# Substitutions in a minibinder against a NUDIX hydrolase

The target is a NUDIX family hydrolase from Candidatus Nomurabacteria.

Target sequence: MSSERHQIYSAVYGILRKDNKVFLMRRFNTGYRDGFLTLPAGHIEKDELPRETMLRELREEIGIICNPESIIGVHAMHRMSGSDRTYVDYYFEISKYEGEPENKEPGKCDQIGWYDEKNLPENTLLHIKTVLGFIKNKIPISGMRKMD

Starting binder sequence: MIVKKFKLLNSDDEKLEKLLEEFMEIDPPFDGDGEYFLKALKGFLEGNNYEVLEIKREGDKVIVKVRDRRDEKKPPVIVVLEVEDEEKFRKRR

Predicted starting complex, target first:
Amino acid sequence: MSSERHQIYSAVYGILRKDNKVFLMRRFNTGYRDGFLTLPAGHIEKDELPRETMLRELREEIGIICNPESIIGVHAMHRMSGSDRTYVDYYFEISKYEGEPENKEPGKCDQIGWYDEKNLPENTLLHIKTVLGFIKNKIPISGMRKMD
Amino acid sequence: MIVKKFKLLNSDDEKLEKLLEEFMEIDPPFDGDGEYFLKALKGFLEGNNYEVLEIKREGDKVIVKVRDRRDEKKPPVIVVLEVEDEEKFRKRR
Repeated sequence: MSSERHQIYSAVYGILRKDNKVFLMRRFNTGYRDGFLTLPAGHIEKDELPRETMLRELREEIGIICNPESIIGVHAMHRMSGSDRTYVDYYFEISKYEGEPENKEPGKCDQIGWYDEKNLPENTLLHIKTVLGFIKNKIPISGMRKMD
Repeated sequence: MIVKKFKLLNSDDEKLEKLLEEFMEIDPPFDGDGEYFLKALKGFLEGNNYEVLEIKREGDKVIVKVRDRRDEKKPPVIVVLEVEDEEKFRKRR
């Protein structure tokens, strides 16, 4: 009876900052936007709440441990991606964490680093750059249409 | 508020033109008075390595003055965006 409702994916994105720089990871061998910089991120699994996903992805992708209270929701974007997928992306700032970020997924990421948020590389994903600017300007929600 | 079109008054900055075309596909929730639109445009440009020096609305136009952070020797660029409020009468029942 309700099979015609639009189905969407949900994902979380983690923002780590150090000395006015943001931590980014370069996509590798994923089949989508490879060579572009993004935030630590992942899909929300069945039975996970967004902050639980964020904790899991931070540990799995970059090996850091943080208290759930350090995972602060700062933005949500409804994004129509270049394929047929529509996402709700939850963005969290990570205020405190233990460990140093490292690349724990070298099969899907080939570079990590700290980048000047005021001068992000040209190969930073558009929705990441856009949301970082929205967060700075206190915009909590946005949408991004698929570009033709 | 919807961007109908835009023009760069004193430059042919192709990167900025492409960014503004991309912004036309960004649809932040607008509260209808245009202030949120100005914040969204400012945030978008700042996230994409432009410094917003001035931004204002004059009727159906938004005027923004920006500087490319990656090439500080270039003079600031003035952009005029033609905007239109979303209106109920444009939606048919």

All structures and binding effects described here are computed, and none has been tested by experiment.

## Round 1: Y36→F, A40→V

Predicted binding is reduced relative to the starting design, which remains the baseline. In its second helix, Y36 lies against target I139 and A40 against target F134. The substitutions remove a hydroxyl and add bulk at this hydrophobic patch, but the variant cannot be placed reliably, leaving the cause open.

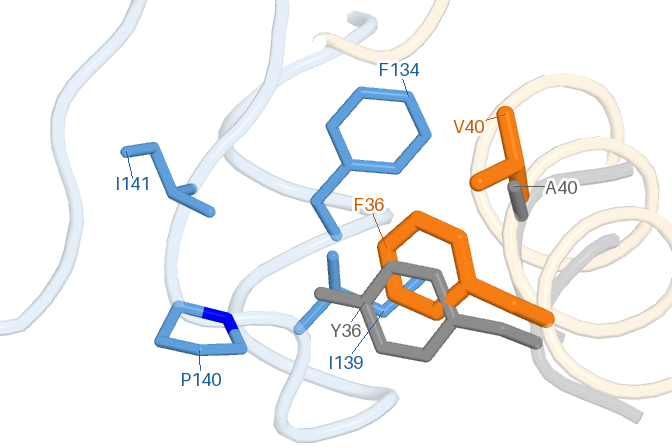
Y36→F and A40→V near target F134 and I139, with old side chains gray, new ones orange and target residues blue. In every panel, a dashed line is a polar contact in that particular model; the text goes by what most predictions agree on, which may be fewer bonds.

## Round 2: K15→E, E25→Y, I26→V

Predicted binding is essentially unchanged, and the baseline stays. In the first helix, E15 turns a salt bridge with target E122 into a like-charge pairing. Y25 keeps the backbone hydrogen bond to target R145 and adds contacts with K146 and D148. In the adjoining loop, the shorter V26 retains target F134 but loses M144. Gains and losses may cancel.

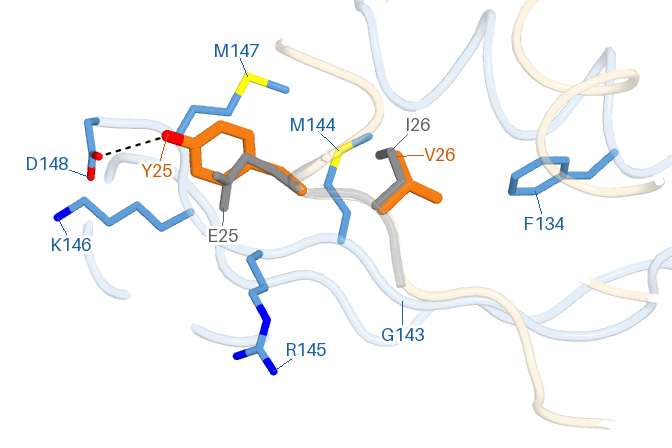
E25→Y and I26→V with target F134 and M144 through D148.

## Round 3: E25→L, R69→Q, R70→H

These substitutions make no clear difference to predicted binding and are not kept. L25 preserves the contacts with target R145 and M147, suggesting that an acid is unnecessary here. On a binder loop, Q69 removes a positive charge near target K136 but only grazes K118, while H70 trades the salt bridge with target E122 for hydrogen bonds to N119 and E122.

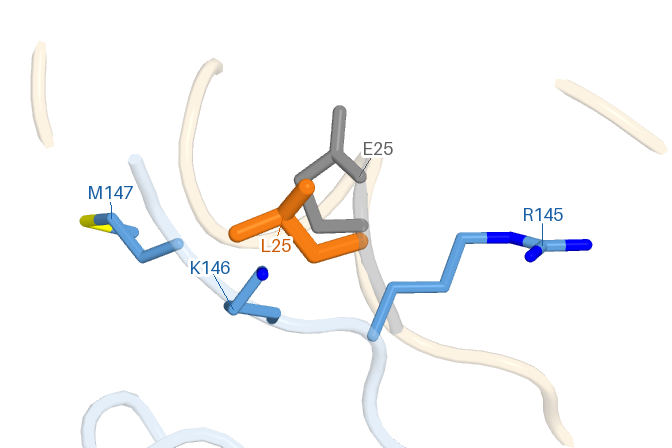
E25→L with target R145, K146 and M147.

## Round 4: D27→H, N49→L

The predicted effect is negative, so the baseline stands. Both positions lie in binder loops: D27 pairs its backbone with target G143, and N49 rests on target N119 and hydrogen-bonds to the L120 backbone. Leucine has no side-chain donor, which may matter, although the new binding geometry is uncertain.

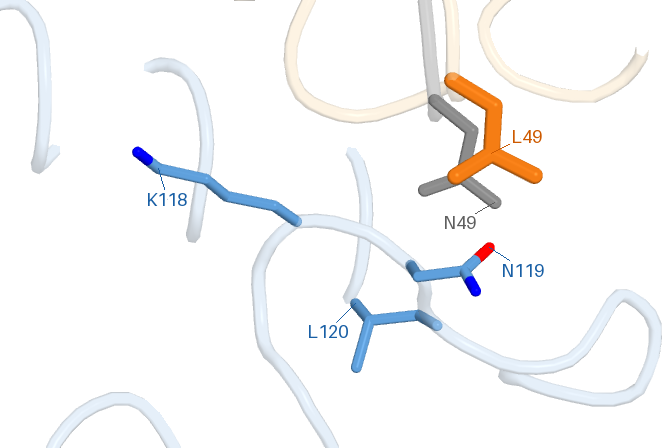
N49→L with target K118, N119 and L120.

## Round 5: K42→Y, G43→S

Predicted binding is reduced, and the pair is discarded. In the second helix, S43 gains packing on target G133 and a hydrogen bond to N137. However, Y42 loses the lysine's hydrogen bond to N137, as does the unaltered binder E46. The original polar arrangement appears to suit this target asparagine better.

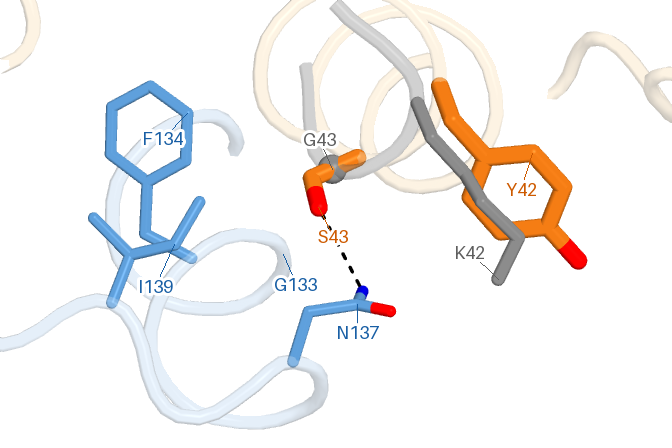
G43→S and K42→Y with target G133, F134 and N137.

## Round 6: Y36→I, G43→A, E46→F

The predicted effect is strongly negative, and the baseline is retained. No dependable complex emerges. Isoleucine replaces the ring against target I139, alanine adds a methyl where glycine skims target G133, F134 and N137, and phenylalanine cannot reproduce E46's hydrogen bond to N137. Crowding and lost polar contact could both contribute.

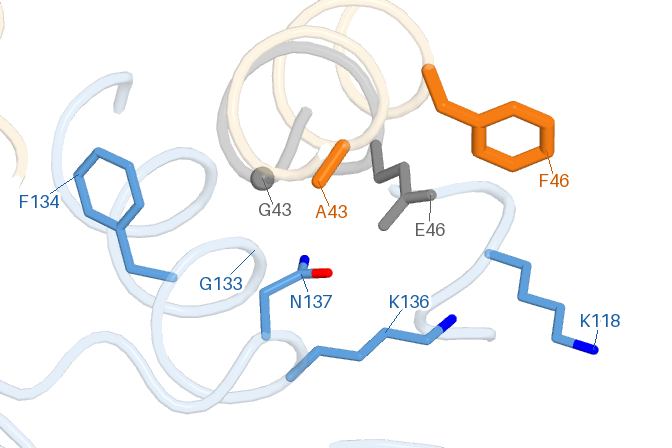
G43→A and E46→F with target G133, F134, K136 and N137.

## Round 7: P28→Q, N48→W

With this pair, predicted binding is reduced and the baseline stays. Binder loop residue P28 has no persistent target contact, whereas N48, in the second helix, packs against and hydrogen-bonds to target K129. Tryptophan may fit this polar site poorly, but the modeled placement is too uncertain to tell.

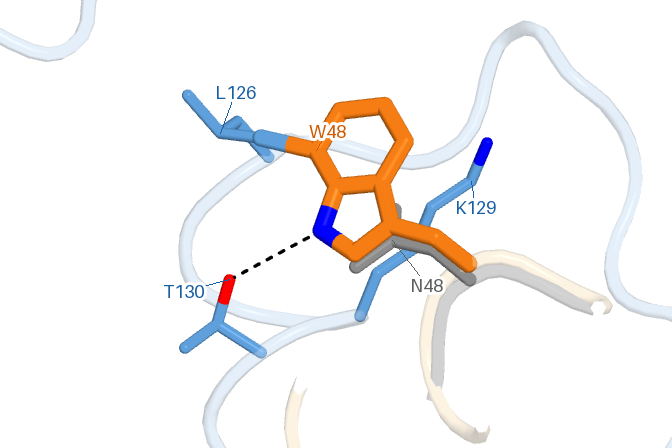
N48→W with target L126, K129 and T130.

## Round 8: E22→P, A40→E, N48→L

Predicted binding is greatly reduced, and none of the three is kept. The complex is unresolved, but each has a plausible cost. Proline may distort the first helix where E22 meets target L126 and M147, E40 brings charge to hydrophobic target F134, and L48 lacks the amide that bonds to target K129.

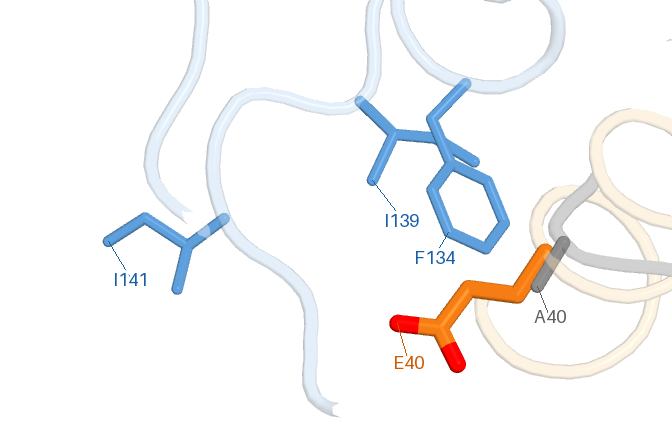
A40→E with target F134, I139 and I141.

## Round 9: E25→F, I26→T, N48→S

The predicted effect is negative, leaving the baseline in place, and the variant has no trustworthy docking. An aromatic residue at binder position 25 was tolerated in round 2, so suspicion falls more on the others. T26 adds polarity against target F134 and M144, and S48 may be too short to reach target K129.

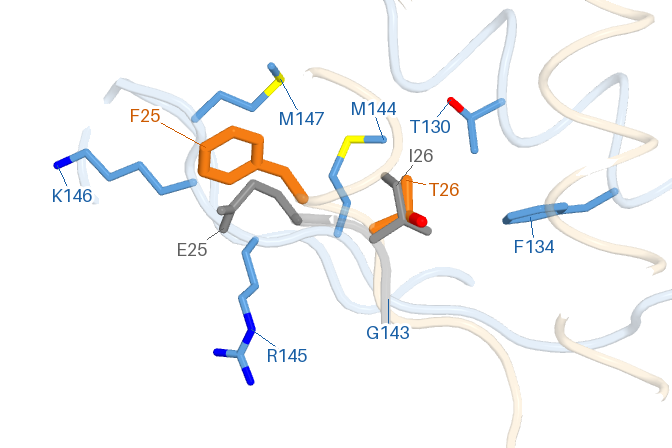
E25→F and I26→T with target F134, M144, R145 and M147.

## Round 10: D27→N, R69→K

Although both substitutions are conservative, predicted binding is reduced and the baseline holds. Binder D27 bonds to target G143 through its backbone, which asparagine shares, and lysine keeps R69's charge near target K118 and K136. The original contacts do not explain the loss, and the new ones cannot be assigned.

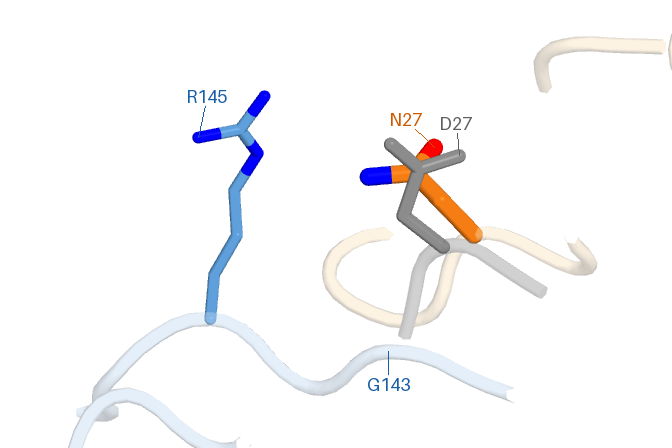
D27→N with target G143 and R145.

## Round 11: K42→Q, F44→W, N49→W

Predicted binding is sharply reduced, and the set is dropped. Q42 shortens and neutralizes a partner of target N137. The tryptophans enlarge binder F44, which sits on target L126 and T130, and N49, which meets target N119 and L120. Excess bulk is a possible cause, though no reliable arrangement is available to check.

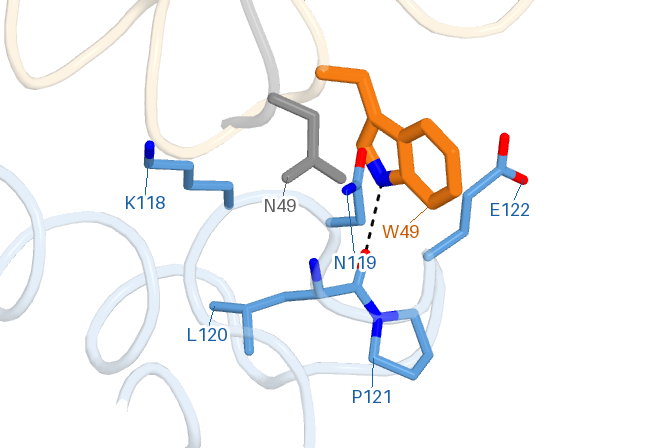
N49→W with target K118 through E122.

## Round 12: E25→R, P28→V, A40→V

Predicted binding is greatly improved, and this variant becomes the baseline. R25 extends along target M144, R145, K146 and M147, keeping the backbone pairing with R145 and adding another hydrogen bond to that residue's backbone. V40 now reaches target I139 as well as F134, while V28 makes no lasting contact. Elsewhere, binder N48 moves its hydrogen bond from target K129 to T130, and binder E22 and P29 lose packing on target M147 and I141, respectively.

The broader contacts of R25 and V40 plausibly help, but neither is isolated. A40→V was also part of the predicted loss in round 1, so the accompanying substitutions matter.

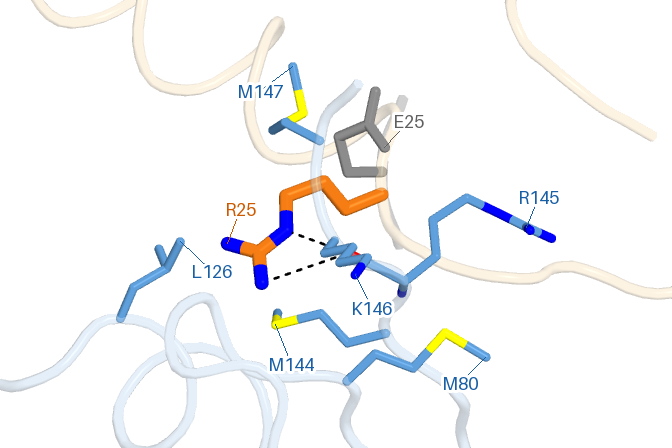
E25→R with target M144, R145, K146 and M147.

## Round 13: L19→H, R69→K

Against the new baseline, the predicted effect is strongly negative, and neither is kept. In the first helix, position 19 exchanges a marginal contact with target L126 for one with K129. K69 gains a hydrogen bond to the target K118 backbone, but binder N48 loses both target K129 and T130. Disturbance around N48 may outweigh the new bond.

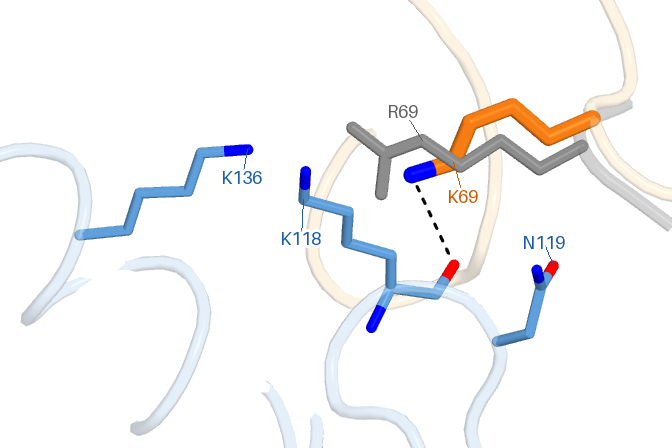
R69→K with target K118, N119 and K136.

## Round 14: K15→N, R70→E

Predicted binding is much reduced, so the baseline stays. Both salt bridges to target E122 disappear: N15 has no stable contact, and E70 places a like charge beside it. Rounds 2 and 3 each tolerated losing one bridge, suggesting that the cost comes from losing both or from an acid at binder position 70.

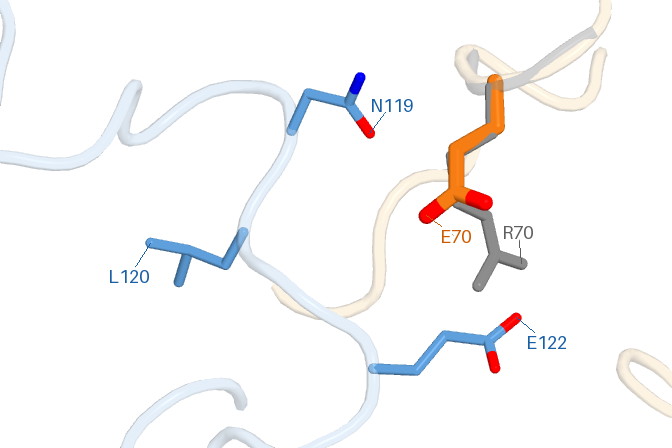
R70→E with target N119, L120 and E122.

## Round 15: M24→K, R69→Q

Predicted binding is improved, and both substitutions enter the baseline. Position 24, in the first helix, has no consistent target contact before or after. Q69 gives up most of its packing on target K118 but removes the like charge near K136, and binder N49 shifts its hydrogen bond from the target L120 backbone to that of K118. Relief of repulsion may help, although R69→Q was also in the neutral round 3 and is never tested alone.

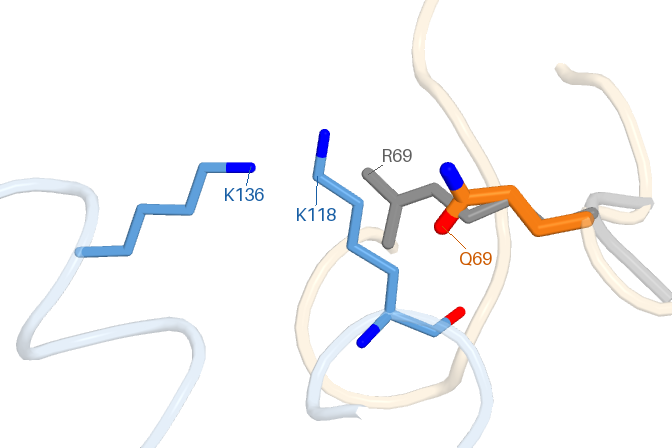
R69→Q with target K118 and K136.

## Final design and target preferences

The best design carries M24→K, E25→R, P28→V, A40→V and R69→Q. Its interface is modeled with confidence, and predicted binding is greatly improved over the start.

Final binder sequence: MIVKKFKLLNSDDEKLEKLLEEFKRIDVPFDGDGEYFLKVLKGFLEGNNYEVLEIKREGDKVIVKVRDQRDEKKPPVIVVLEVEDEEKFRKRR

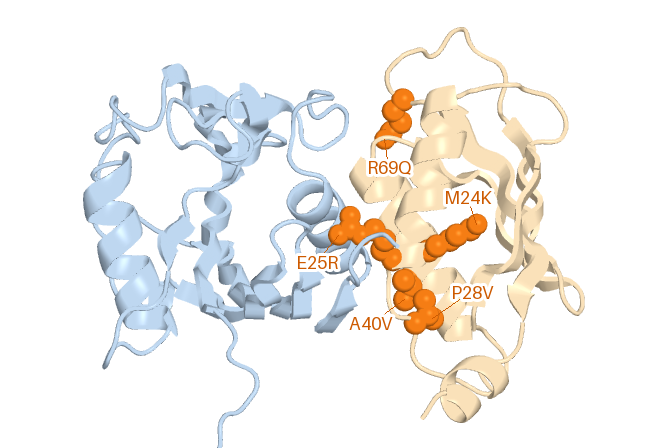
The final complex, with the target pale blue, the binder pale orange and substituted side chains as orange spheres.

The predictions favor hydrophobic coverage of target F134, I139 and M144, supplied by binder I26, V40 and probably the aliphatic stem of K39. F44 lies on target T130, and E22 on target L126 and M147. Binder positions 25 and 27 pair backbones with target R145 and G143, with a long arginine at 25 covering M144 through M147.

The remaining contacts favor polar side chains: binder K42 and E46 for target N137, N48 for target K129 and T130, N49 for target K118 and N119, and R70 for target E122. Neutral glutamine at binder position 69 suits the nearby target lysines.

Although the substitutions were tested only in combination, the predictions argue against acids at binder positions 40 and 70, proline in the first helix, enlarging G43 or F44, replacing D27 or Y36, and putting hydrophobic side chains in place of the hydrogen-bonding residues at 42, 46, 48 and 49.